Engineer: The target is mannose-6-phosphate isomerase from Bullifex, possibly a single domain of it. Where does our nanobody sit?

Analyst: On a site where helices near the start of the chain meet several strands and loops. Every structure and binding effect here is predicted, and none is measured.

Engineer: Both chains are numbered sequentially, without an antibody numbering scheme.

Target: MVVDELKNIQKYEAILPALKDYKSYLYSECEDMNAFHSDSKKSTLIISKEGSCKLATTWREVKNSRDTTAVIILKEGEFALFLPGEKYLTKNCGKTIKFVLE

Starting nanobody: QVQLAESGGGLVQPGGSLRLSCSASGGISGFGYMGWYRQAPGKQRELVASILNLGIDITNYADSVKGRFTISRDNVEKRVYLEMNNLKPEDTAVYYCNAVRGNTDYWGQGTQVTVSS

This is the structural model for those sequences.
């Protein structure tokens, strides 16, 4: 999971080739989720346009086989990028948009 | 090499309006992210407004300009605009257009906006 201010999004072109090309992607407004989701093939970009959004991600540490959860508040004007296979959950979001990237 | 050109700056009274325009040599279609920054004397350059296109336009604004300024892009006219309404003396600055392509930031030369009685 990458989190940064939207003004810095161009710095992530190396891991997000979609930023190099001007094209349309599937998008929807974020809603409260009851379980973690992931996409095995596509990246997910979440942008907070107004207000904030509570984000969670979880993963299993290979070395100790423990599940780790990180929770952040995505602030207005910030984005979060989830690479293929990374898990995410959204709650209590303001005006927040999710893009599914190729 | 891409060159950005700003226009529309000037002197205006408080409460007035201006529209800034930015064009790029070769057009703007290759720029997913474009923005307006400003720099007042003795201050750091700050973001005013940005527009990111991923099939829809995602706009973002500095708190100080929300509700007064509107960023937009016109792919037919190949321009990005900053509509500035209800201008205040605090908005006095040099305004710069910014665009990003291929890991490269492009900047215009700037246009002066002065809000004074």

What holds them together?

Analyst: In CDR2, the binder's Leu52, Leu54, Ile56 and Ile58 cover a largely hydrophobic target surface that includes Ile9, Tyr25, Tyr27, Ile47 and Phe99. Binder Tyr33 rests on target Lys7, and binder Val100 on target Gln10. In the framework, Lys66 forms a salt bridge with target Glu76.

Engineer: This design is the incumbent, the best so far, and each candidate is built on and compared with whichever holds that place. What does the replacement Y33W do?

Analyst: Predicted binding is weaker. In CDR1, Tyr33 lies against target Lys7, and with tryptophan there is no reliable pose. The larger ring may fit poorly beside that helix.

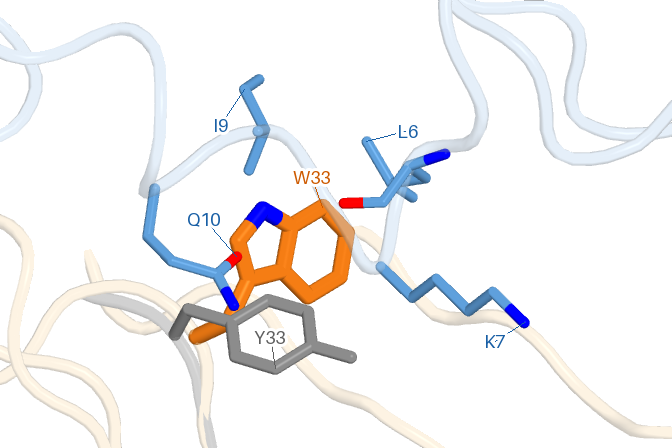
Y33W overlaid on the earlier pose, with the old side chain gray, the new one orange and target Leu6, Lys7, Ile9 and Gln10 blue. Each close-up shows one of several predicted models, with close polar atoms joined by dashes; the text counts only contacts that most of the models share.

Engineer: What about G55P with N103G?

Analyst: Predicted binding is essentially unchanged, so the incumbent stays. In CDR2, Gly55 grazes target Lys23 and Ser24, whereas proline packs against target Tyr25. In CDR3, Asn103 has no stable contact and glycine just brushes target Gln10. Binder Leu54 also gains target Tyr22, but the added contact brings no net benefit.

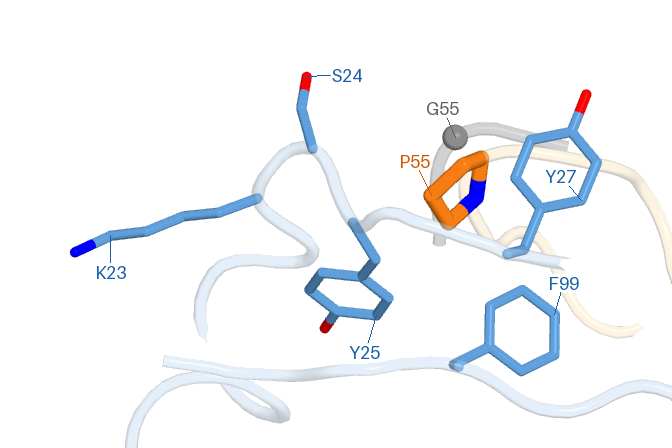
G55P near target Lys23, Ser24 and Tyr25.

Engineer: And L54N with N103Y?

Analyst: That candidate ranks far worse and has no dependable pose. Leu54 packs against target Tyr25 and Phe99 and makes a backbone hydrogen bond with Tyr25. A polar amide probably suits those rings poorly, though the new tyrosine at binder position 103 could contribute.

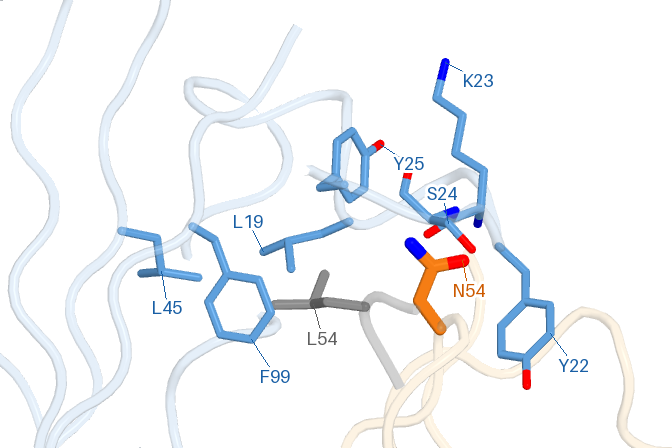
L54N overlaid on the earlier pose, near target Tyr25, Leu45 and Phe99.

Engineer: How do G30N and G32R fare?

Analyst: Predicted binding is improved, and this becomes the incumbent. Neither CDR1 glycine has a steady contact. Asn30 now makes a backbone-mediated hydrogen bond to target Tyr22. Arg32 packs against target Gln10, Leu19 and Tyr22, and hydrogen-bonds with Gln10, Tyr25 and the Leu19 backbone. Binder Leu52 also reaches target Leu6. Arginine's long stem and hydrogen-donating tip seem well suited here, but the two replacements share the credit.

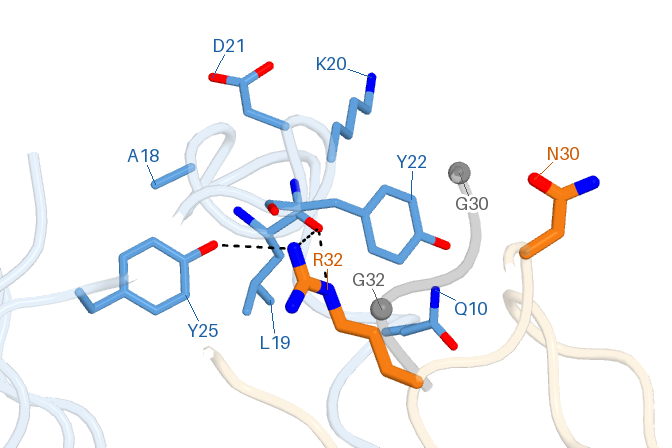
G32R and G30N with target Gln10, Leu19, Tyr22 and Tyr25.

Engineer: What happens with R32E and L54H?

Analyst: The candidate scores far below the incumbent, with no trustworthy pose. Glutamate cannot donate Arg32's hydrogen bond to the target's Leu19 backbone, and histidine puts a polar ring where Leu54 meets target Tyr25 and Phe99. Either could be responsible.

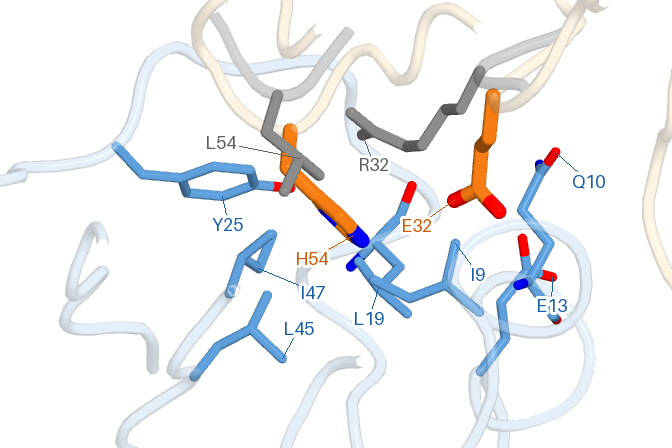
R32E and L54H overlaid on the earlier pose, near target Gln10, Glu13, Leu19 and Tyr25.

Engineer: L52I together with L54N?

Analyst: Predicted binding is sharply reduced, and the pose is uncertain. Leu52 sits against target Leu6 and Ile9, where isoleucine would branch closer to the backbone. Asparagine again removes Leu54's hydrophobic contact with the target's rings, so the isoleucine's own effect is unknown.

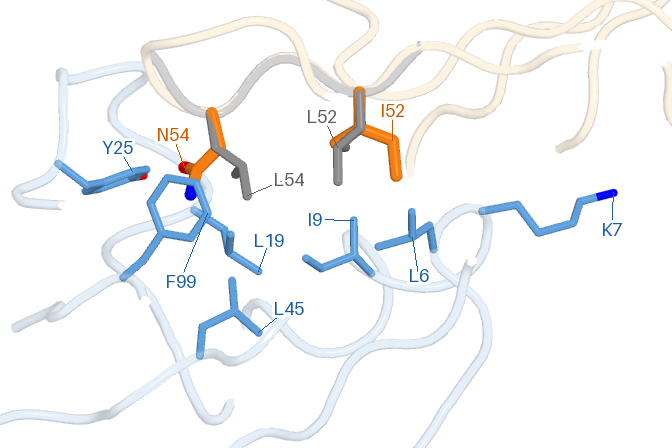
L54N and L52I overlaid on the earlier pose, near target Leu6, Ile9, Tyr25 and Phe99.

Engineer: How about I56F and G102P?

Analyst: It ranks much worse, without a settled pose. Ile56 lies against target Tyr27 and Phe99, while Gly102 only skims target Gln10 and Lys11. Phenylalanine might crowd the strands, or proline might force CDR3 out of shape.

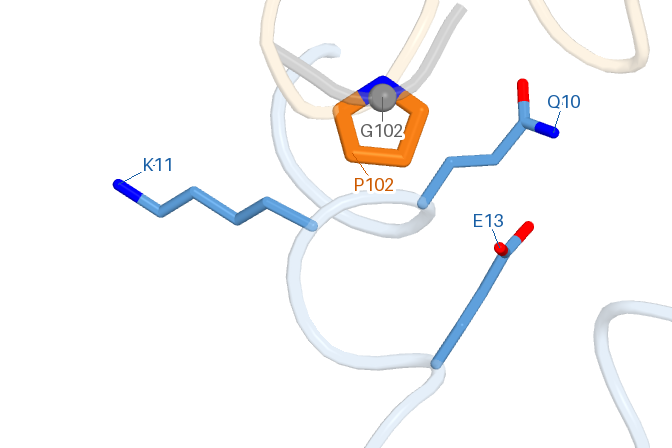
G102P overlaid on the earlier pose, near target Gln10, Lys11 and Glu13.

Engineer: What comes of S29G with R101W?

Analyst: It is predicted to bind far more weakly, and no clear pose emerges. Binder Ser29 hardly meets target Tyr22, and binder Arg101 hardly meets target Gln10, so lost contacts explain little. A looser CDR1 or a bulky ring in CDR3 are possible causes.

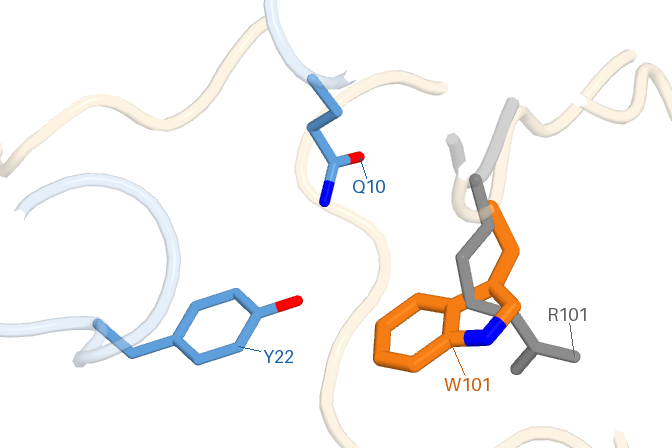
R101W overlaid on the earlier pose, near target Gln10 and Tyr22.

Engineer: And V100A with R101K?

Analyst: Predicted binding is stronger, making this the new incumbent. Val100 by now packs against target Lys7, and alanine keeps that contact. Lys101 rests on target Gln10, which arginine only grazes, although binder Asn30 loses its bond to target Tyr22. Slimmer side chains may let CDR3 settle against the helix, but their effects cannot be separated.

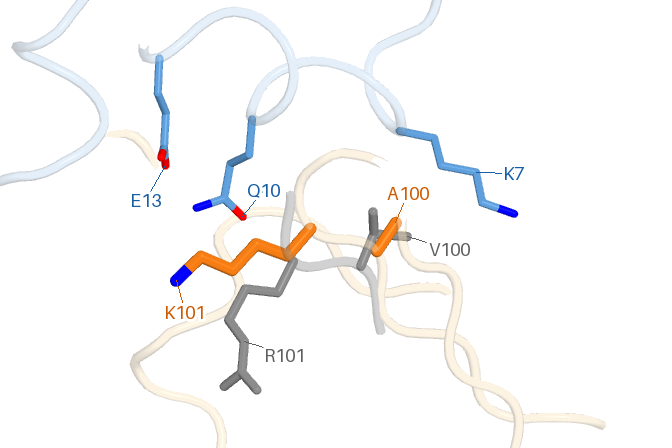
V100A and R101K with target Lys7, Gln10 and Glu13.

Engineer: What about L54W and I58F?

Analyst: That pair scores far below the incumbent and yields no reliable pose. Leu54 meets target Tyr25 and Phe99, and Ile58 meets target Ile47, Lys49, Ile97 and Phe99. Both replacements stay hydrophobic, so excess bulk is the likelier problem.

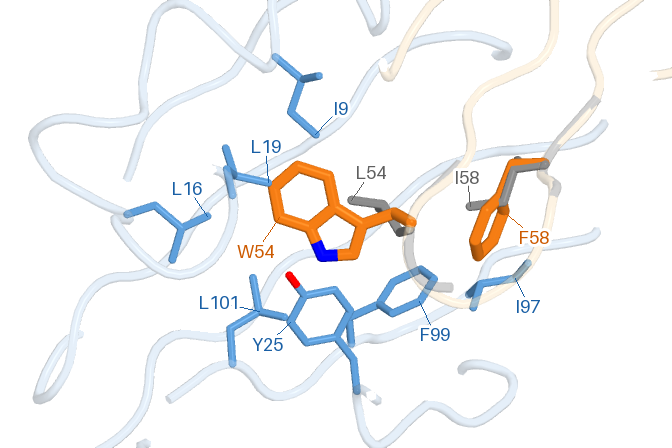
L54W and I58F overlaid on the earlier pose, near target Tyr25, Ile97 and Phe99.

Engineer: L54I on its own?

Analyst: Predicted binding is much weaker, and the pose is again uncertain. Isoleucine matches leucine in size and is similarly hydrophobic, but branches differently. This suggests that the spot beside target Tyr25 and Phe99 selects for leucine's shape, which fits the poor showing of candidates with asparagine, histidine or tryptophan there.

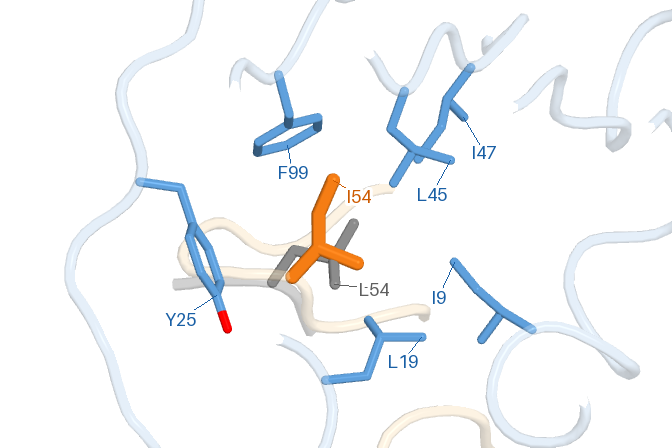
L54I overlaid on the earlier pose, near target Tyr25, Leu45, Ile47 and Phe99.

Engineer: What does Y33N do?

Analyst: It ranks far worse, with no dependable pose. Tyr33 now covers target Leu6 as well as Lys7. A short amide probably cannot replace a flat ring against leucine and the lysine's hydrocarbon stem.

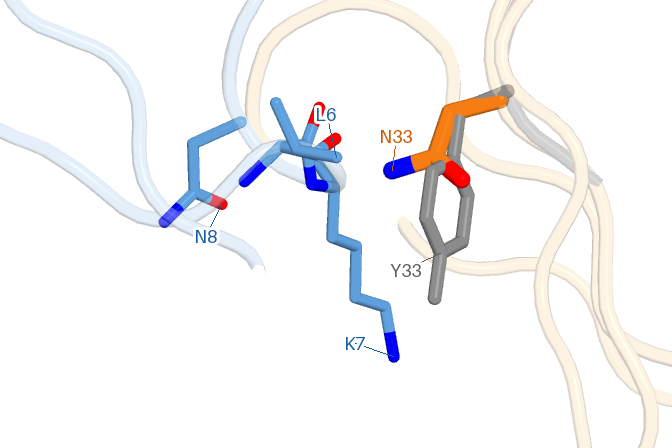
Y33N overlaid on the earlier pose, near target Leu6, Lys7 and Asn8.

Engineer: And R32Y with I56Y?

Analyst: Predicted binding is greatly reduced, and the binder has no clear placement. In the incumbent, Arg32 hydrogen-bonds with target Gln10, Tyr25 and the backbones of Leu19 and Asp21, a network tyrosine is unlikely to reproduce. The other tyrosine may crowd target Tyr27 and Phe99, where Ile56 fits. Either or both may matter.

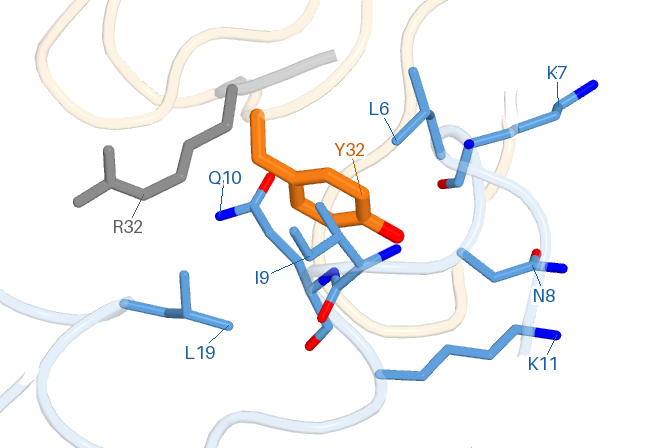
R32Y overlaid on the earlier pose, near target Ile9, Gln10 and Leu19.

Engineer: How does Y33Q fare?

Analyst: It is predicted to bind much more weakly, without a convincing pose. Glutamine is longer than asparagine but still offers target Leu6 and Lys7 no ring. Since tryptophan also falls short, the position seems to want an aromatic of tyrosine's size.

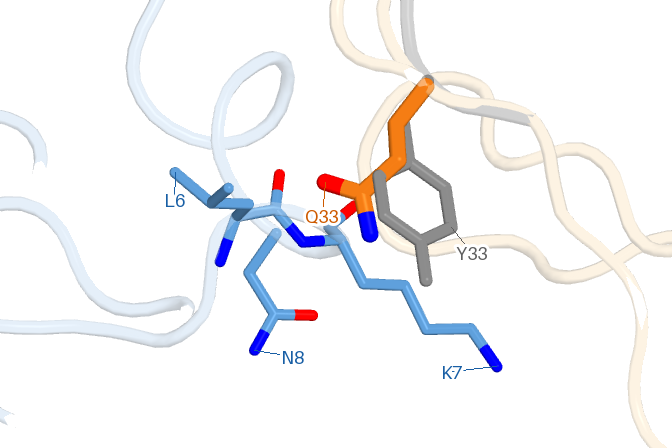
Y33Q overlaid on the earlier pose, near target Leu6, Lys7 and Asn8.

Engineer: L52E with G102K?

Analyst: The candidate scores well below the incumbent, a large drop, and its pose is unresolved. Glutamate would put a charge against target Leu6 and Ile9 in place of Leu52. Lysine replaces a glycine that skims target Gln10 and Lys11, possibly adding crowding or repulsion. Neither is isolated.

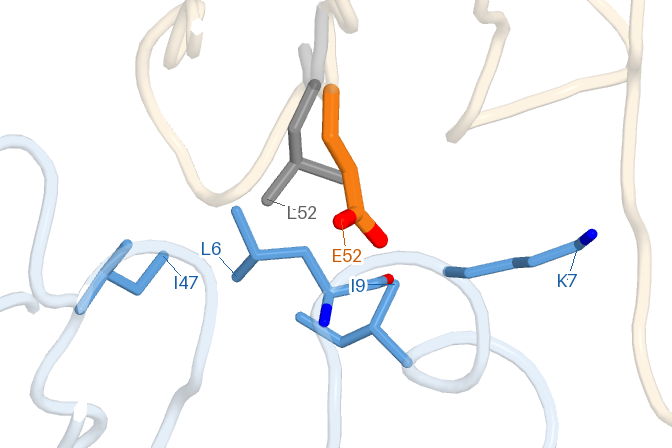
L52E overlaid on the earlier pose, near target Leu6, Lys7, Ile9 and Ile47.

Engineer: What about T104N?

Analyst: Predicted binding is improved, and it becomes the incumbent. Neither threonine nor asparagine at this CDR3 position touches the target steadily, so contacts do not explain the gain. An effect on loop shape is possible.

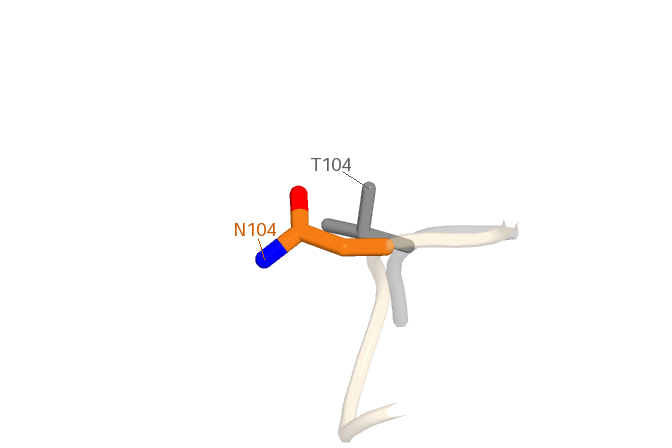
T104N, with no target residue close enough to be drawn.

Engineer: Which design is best overall?

Analyst: That one, carrying G30N, G32R, V100A, R101K and T104N. It ranks far better than the start, and its interface is predicted with confidence.

Final nanobody: QVQLAESGGGLVQPGGSLRLSCSASGGISNFRYMGWYRQAPGKQRELVASILNLGIDITNYADSVKGRFTISRDNVEKRVYLEMNNLKPEDTAVYYCNAAKGNNDYWGQGTQVTVSS

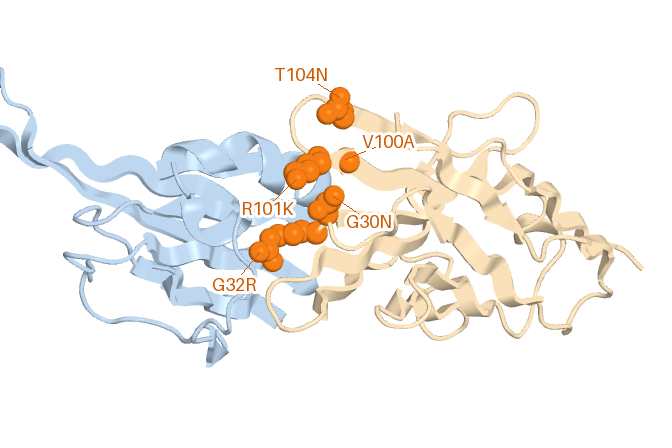
The final complex, with the target pale blue, the binder pale orange and side chains that differ from the start as orange spheres.

Engineer: So what does this target want from a binder?

Analyst: The predictions favor aliphatic side chains in CDR2: Leu52 against target Leu6 and Ile9, Leu54 against target Tyr25 and Phe99, and Ile56 and Ile58 along the target's strands. In CDR1 they favor Tyr33 over target Leu6 and Lys7, and Arg32 donating hydrogen bonds around target Leu19, Asp21 and Tyr25.

In CDR3, they favor a small Ala100 paired with Lys101 along the helix, plus Asn104. The final model also has binder Asn98 hydrogen-bonding and Asp105 forming a salt bridge to target Lys7, and it keeps the salt bridge from binder Lys66 to target Glu76, though no candidate probes these.

The clearest things to avoid are swapping the binder's Tyr33 for an amide or a larger ring, and changing even the branching of its Leu54. Paired replacements also argue, less firmly, against losing Arg32 or Gly102, and against putting polar groups or bulky aromatics in place of the CDR2 leucines and isoleucines.